The target is a bacterial DUF1905 domain-containing protein.

Target sequence: MNPNYSLARFTAILQKSTEKRGWTYVIWPESASFFGTRARVKVRASAEGEVFEGSFMPLGDGNHKLPLKGNFLELIEKEVGDQVSISILERLDTGPTCDIS

Starting nanobody, numbered sequentially along the chain: DVQLVESGGGLVQAGGSLGLSCAASGTIFSIYTMGWYRQAPGKQREMVATSNSRGKTYYADSAKGRFTISRDNAKNTVYLQMNSLKPEDTAVYYCNYIIYTGGGDATHYWGQGTQVTVSS

The two are predicted to dock like this:
Amino acid sequence: MNPNYSLARFTAILQKSTEKRGWTYVIWPESASFFGTRARVKVRASAEGEVFEGSFMPLGDGNHKLPLKGNFLELIEKEVGDQVSISILERLDTGPTCDIS
Amino acid sequence: DVQLVESGGGLVQAGGSLGLSCAASGTIFSIYTMGWYRQAPGKQREMVATSNSRGKTYYADSAKGRFTISRDNAKNTVYLQMNSLKPEDTAVYYCNYIIYTGGGDATHYWGQGTQVTVSS
């Protein structure tokens, strides 16, 4: 069994868009450099010790956002404004890509 | 990926005891919510017991006081000790793990199941 289950770790403040009906998310600064892409990246990750699958969505500036909302936020007992610890466990969209062309 | 193999099922008389085990492979299971579910013929699969990534356990009302979930993270194994068995406990018992999405949906991943039959 591989004891190394984290590719990267970061902390971020849980945010919601300026519209109160907007999505809840965290931003990972300079994540495009880590991922090597400015495209959407699907991951298996852990937030506050709870494993989940999610997608980093590019923001166009080298950053990605990661939605965390709904019952998942209740599960990890977090709300907007709280700090959330994220561990990246595995990339799930590995395979041939054409996005370098 | 993670693979689940259940064992320990069989035929037992009412009032008896049976221990189920579920060996997991692939990744370290200490970080997943693991559980036992069961499905009797013609019924929906129902939760029996779960153990979350922080070690907290939950039991269905039908299992409280009789069944105990436990896990051995060094062996990547989860157990269900079943005592005071009743004929209504007869079912296929499934081990599972759960992966949440960031939106709070849960995906269940199942083993193939092990039959438990409780005779009167």

All structures and binding effects here are computed estimates that experiments would have to confirm.

## Step 1: S53L+Y100F

Carrying S53L+Y100F, the binder was predicted to bind worse than the starting design. In CDR2, S53 had hydrogen-bonded to the backbone of target G49. In CDR3, Y100 had rested against target F72 and L75 while its backbone paired with target V51 and E53. Both edits removed a hydroxyl, and the variant could not be placed reliably, so the cause was unclear. The start remained the working design.

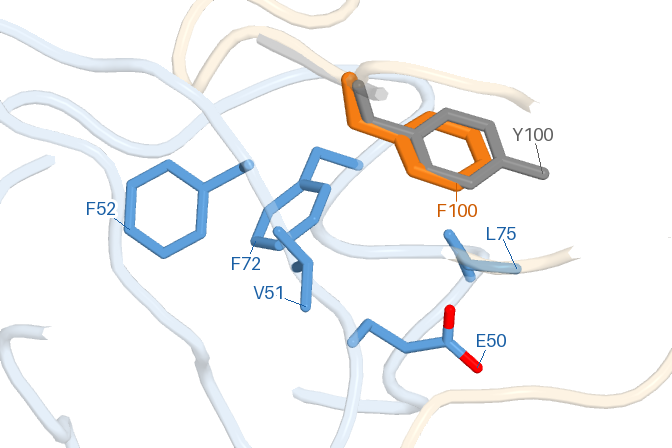
Y100F beside target E50, V51, F52, F72 and L75, with the old side chain gray, the new one orange and target residues blue. These views use one predicted model apiece and draw its polar contacts as dashes; some don't hold up in repeat predictions, and the text doesn't count them.

## Step 2: R54N+Y100F

Under R54N+Y100F, the predicted interaction was about the same as the working design's. In CDR2, N54 traded arginine's salt bridge with target E50 for a hydrogen bond to the backbone of target E48. F100 kept the backbone pairing and lay against target E50, F52, F72 and L75. The tyrosine hydroxyl therefore looked dispensable, which cast suspicion on S53L in step 1. Neither edit was kept.

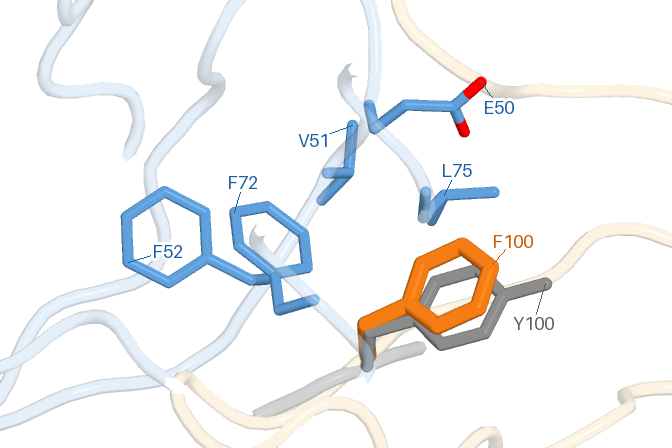
Y100F among target E50, V51, F52, F72 and L75.

## Step 3: T33K

The T33K variant's predicted affinity was higher than the working design's. T33, in CDR1, had only grazed target E50, whereas the longer, positively charged lysine formed a salt bridge with it. Binder R54 moved from E50 to a salt bridge with target E48 and also lay against E48 and G49. The gain plausibly came from each acidic residue now having its own partner. T33K was carried forward.

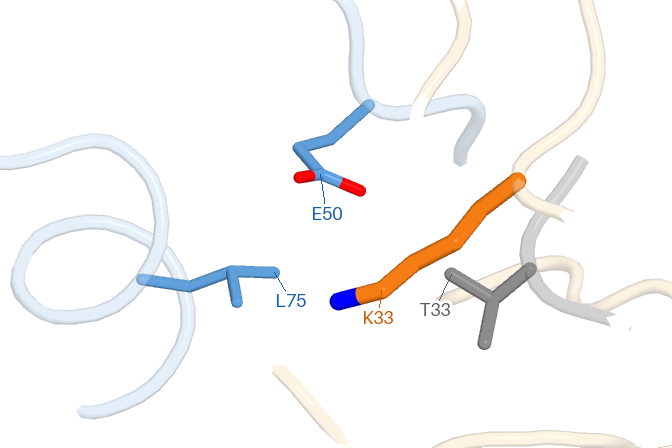
T33K near target E50 and L75.

## Step 4: I98M+Y100E

I98M+Y100E stood far below the working design in the predictions. I98, in CDR3, had only brushed target V51, but Y100 had been nestled against target E50, F52, F72 and L75. No dependable complex emerged. A carboxylate seems a poor fit for a largely hydrophobic site bordered by another glutamate, though I98M may have contributed. Both edits were dropped.

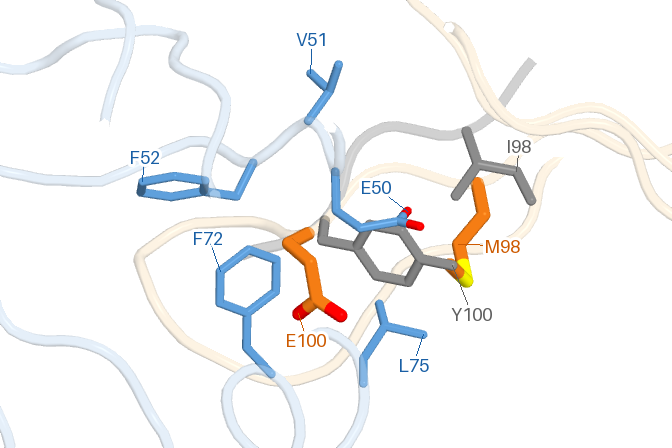
Y100E and I98M, shown with target E50, V51, F52, F72 and L75.

## Step 5: Y32A+Y100L

With Y32A+Y100L in place, the binder was predicted to fall far short of the working design. The pair removed the CDR1 ring that covered target V51 and the CDR3 ring that met target F52, F72 and L75. The binder's position became uncertain. Leucine is hydrophobic but lacks a ring's broad, flat face, so lost packing at either site could explain the drop. Neither edit was retained.

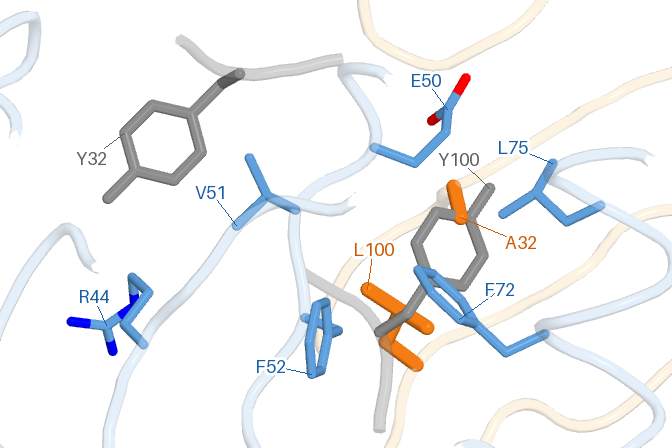
Y100L and Y32A, shown with target R44, E50, V51, F52, F72 and L75.

## Step 6: R54L+G103D

R54L+G103D made the binder bind far better than the working design in the model. L54 gave up the salt bridge with target E48 but stayed against E48 and G49, so a positive charge was apparently unnecessary there.

In CDR3, G103 had made only glancing contact with target K69, N71 and F72. D103 leaned on K69 and formed backbone hydrogen bonds with N71 and F72, at the start of a target helix. An acidic residue suits both a neighbouring lysine and a helix's amino end, although no salt bridge was seen. The edits' shares could not be separated, and both joined the working design.

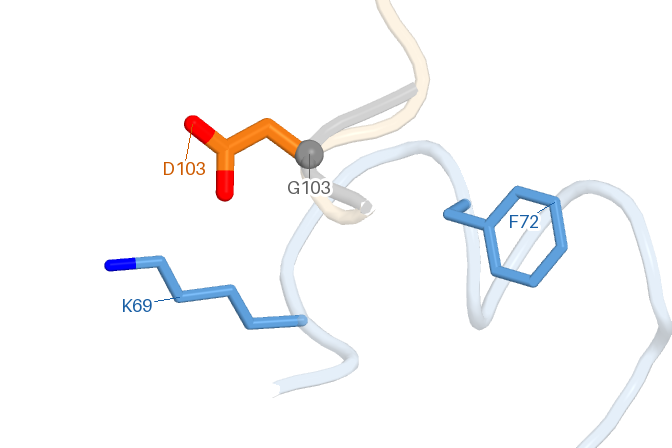
G103D beside target K69 and F72.

## Step 7: K33Y

Carrying K33Y, the binder was expected to bind far worse than the working design. Tyrosine could not reproduce lysine's salt bridge with target E50, and the complex lost any well-defined arrangement. The original threonine had managed without that bridge, so the bulky ring probably also fitted badly. K33 stayed.

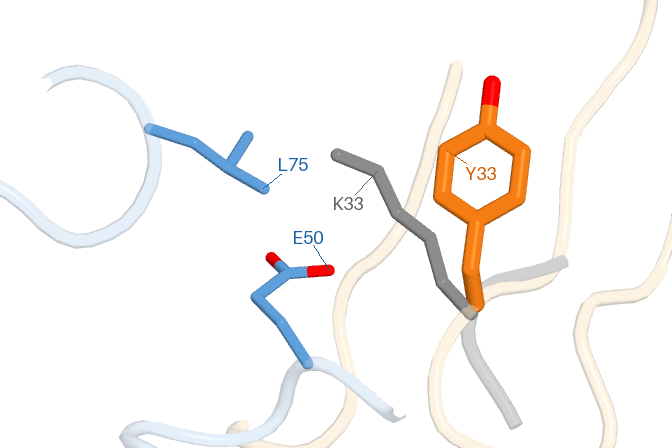
K33Y near target E50 and L75, with the variant laid onto the earlier design's pose.

## Step 8: S30D+K33D

Under S30D+K33D, interaction with the target was predicted to be strongly disfavoured relative to the working design. S30, in CDR1, had merely skimmed target Y5, while K33 had paired with target E50. The variant had no trustworthy placement. Repulsion between D33 and E50 was the likeliest reason, but S30D was not tested separately. Both were discarded.

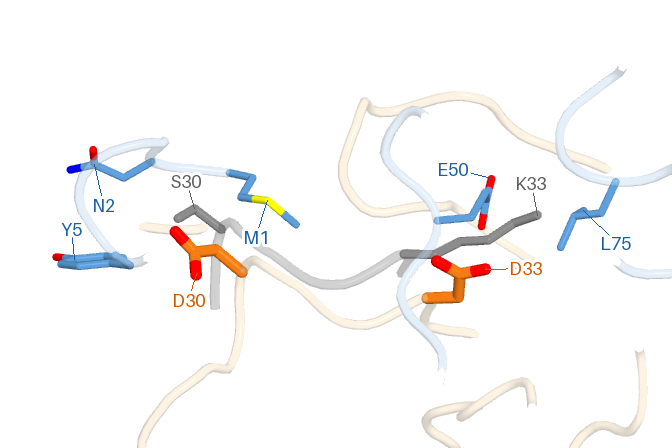
K33D and S30D, shown with target M1, N2, Y5, E50 and L75.

## Step 9: Y100R+G104T

The computed affinity of Y100R+G104T was far lower than the working design's. Arginine put a flexible, charged side chain where the ring had met target F52, F72 and L75. Threonine replaced a CDR3 glycine lying loosely by target K69, N71 and F72, and may have restricted the loop. Either change could explain why no convincing complex formed, and neither was kept.

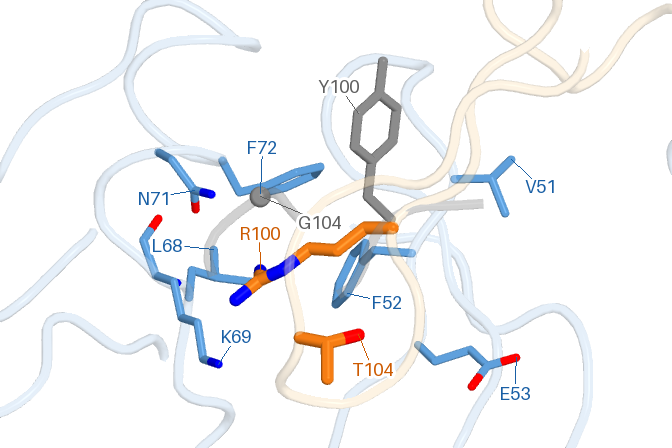
Y100R and G104T, shown with target V51, F52, E53, L68, K69, N71 and F72.

## Step 10: I31V+G102A

Set against the working design, I31V+G102A came out ahead in the predictions. By this point I31, in CDR1, rested only on target Y5. The shorter valine reached target V51 and L89 as well, perhaps by seating more snugly. In CDR3, A102 preserved glycine's backbone hydrogen bonds with target E53 and K69, and its methyl group may have steadied the loop. Neither edit was isolated, and both were carried forward.

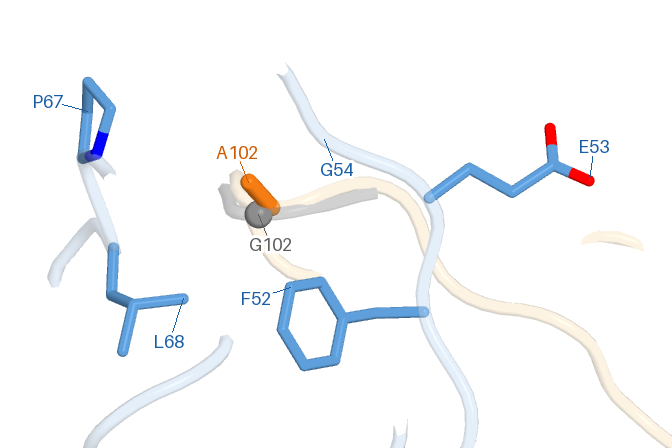
G102A near target F52, E53, G54, P67 and L68.

## Step 11: S53K+L54G

With S53K+L54G in place, the binder greatly underperformed the working design in the model. S53 had hydrogen-bonded to target G49 through both backbone and side chain, whereas K53 only brushed target S46 and G49. G54 lost leucine's contacts with target E48 and G49.

Binder N52 also lost its hydrogen bond to target E50, and binder K56 its salt bridge with target E77. This suggested that CDR2 had loosened as a whole. The edits were dropped.

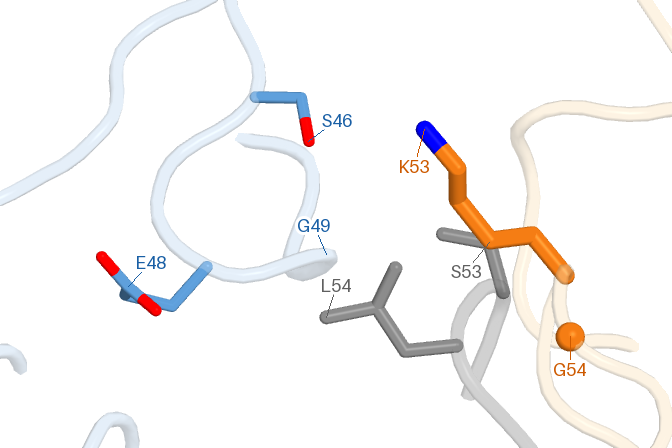
S53K and L54G beside target S46, E48 and G49.

## Step 12: Y32P

Y32P left the binder with far weaker predicted binding than the working design. Proline hardly reached target V51, which tyrosine had covered, and neighbouring binder V31 lost contact with target V51 and L89. Binder S53 gained some packing against target G49, evidently too little to compensate. Proline's constrained backbone may have reshaped CDR1, adding to the cost of the missing ring. Y32 stayed.

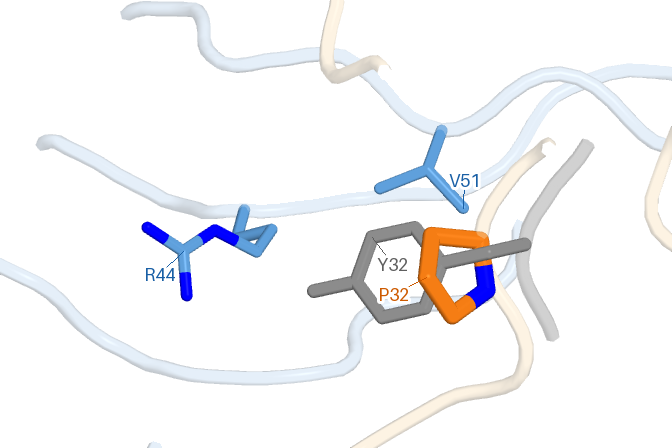
Y32P near target R44 and V51.

## Step 13: N52Y+L54I

Carrying N52Y+L54I, the binder was predicted to bind far worse than the working design. N52 had sat against target G49 and hydrogen-bonded to target E50 and the E48 backbone. Y52 kept only the bond to E50, and I54 made no lasting contact.

Binder S53 lost a hydrogen bond to target G49, and binder K56 again parted from target E77. A larger ring or a side chain branched close to the backbone could each have pushed CDR2 off this target loop. Neither edit was adopted.

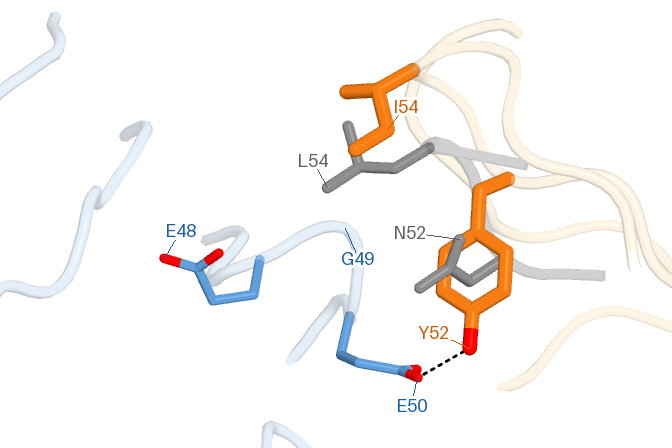
N52Y and L54I beside target E48, G49 and E50.

## Step 14: Y32L

Under Y32L, the modelled interaction was weaker than the working design's, though the drop was smaller than with proline. Leucine made only marginal contact with target V51. Hydrophobicity alone thus seemed insufficient, and tyrosine's reach and flat face probably mattered. The edit was not kept.

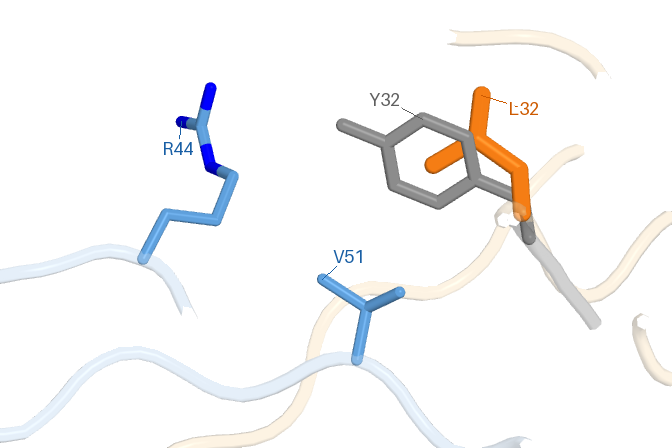
Y32L near target R44 and V51.

## Step 15: I28L+S30N

The predicted affinity of I28L+S30N was about the same as the working design's. Both CDR1 positions went from grazing target Y5 to resting against it. The contacts do not explain why this brought no gain, although the edge of an interface may simply contribute little. The working design was unchanged.

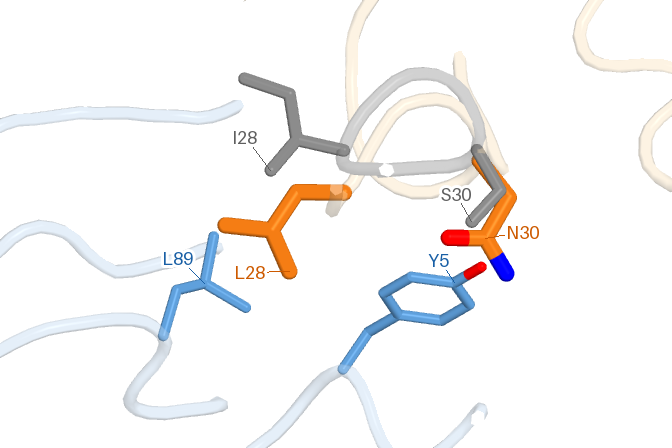
I28L and S30N, shown with target Y5 and L89.

## Step 16: Y32A+Y100R

In the predictions, Y32A+Y100R ranked far below the working design. Alanine removed the ring over target V51, and arginine replaced the one against target F52, F72 and L75. The binder could not be positioned with any certainty. This agreed with the earlier losses involving these positions, without showing which edit cost more. Both were discarded.

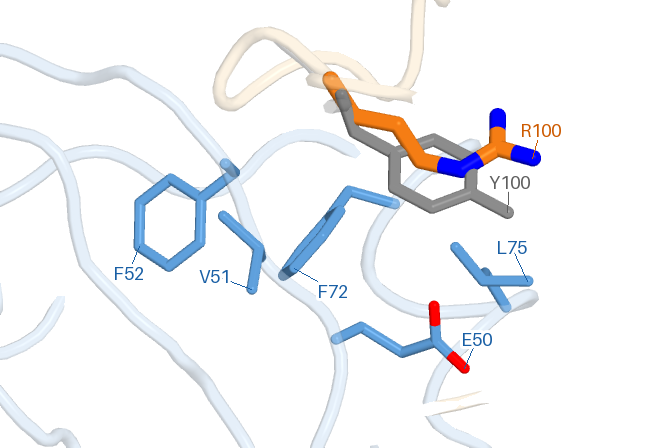
Y100R among target E50, V51, F52, F72 and L75.

## The final design

The best design was the one reached in step 10, carrying I31V+T33K+R54L+G102A+G103D. It was predicted to bind far better than the start, with a confidently modelled interface.

Final sequence: DVQLVESGGGLVQAGGSLGLSCAASGTIFSVYKMGWYRQAPGKQREMVATSNSLGKTYYADSAKGRFTISRDNAKNTVYLQMNSLKPEDTAVYYCNYIIYTADGDATHYWGQGTQVTVSS

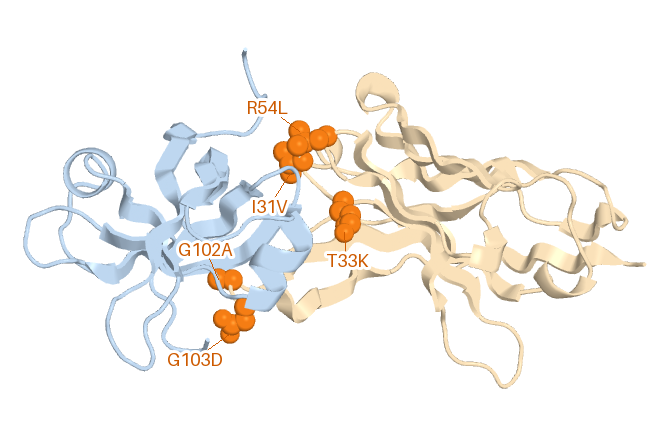
The whole final complex, with the target pale blue, the binder pale orange and the side chains that differ from the start as orange spheres.

## What this target wants

The predictions favour a binder whose CDR3 backbone pairs with the target strand at V51 and E53, with I99 lying along that strand and an aromatic ring at binder position 100 against target F52, F72 and L75. Tyrosine served, and phenylalanine appeared tolerated. A small residue at binder 102 kept the backbone bonds to target E53 and K69. D103 arrived in a large predicted gain shared with L54, though only its contact with target K69 persisted in the final model.

In CDR1, the clearest preferences, each backed by single edits, are lysine at 33 to pair with target E50 and tyrosine at 32 to cover target V51. Valine at 31 fitted among target Y5, V51 and L89. In CDR2, the models favour small polar N52 and S53 hydrogen-bonding to the target's E48–E50 stretch, with L54 resting against it and K56 reaching target E77.

The predictions argue against proline or leucine at binder 32 and tyrosine at 33. On the weaker evidence of paired edits, they also discourage an acid at 33, charged or aliphatic residues at 100, larger side chains at 52 or 53, and glycine or isoleucine at 54.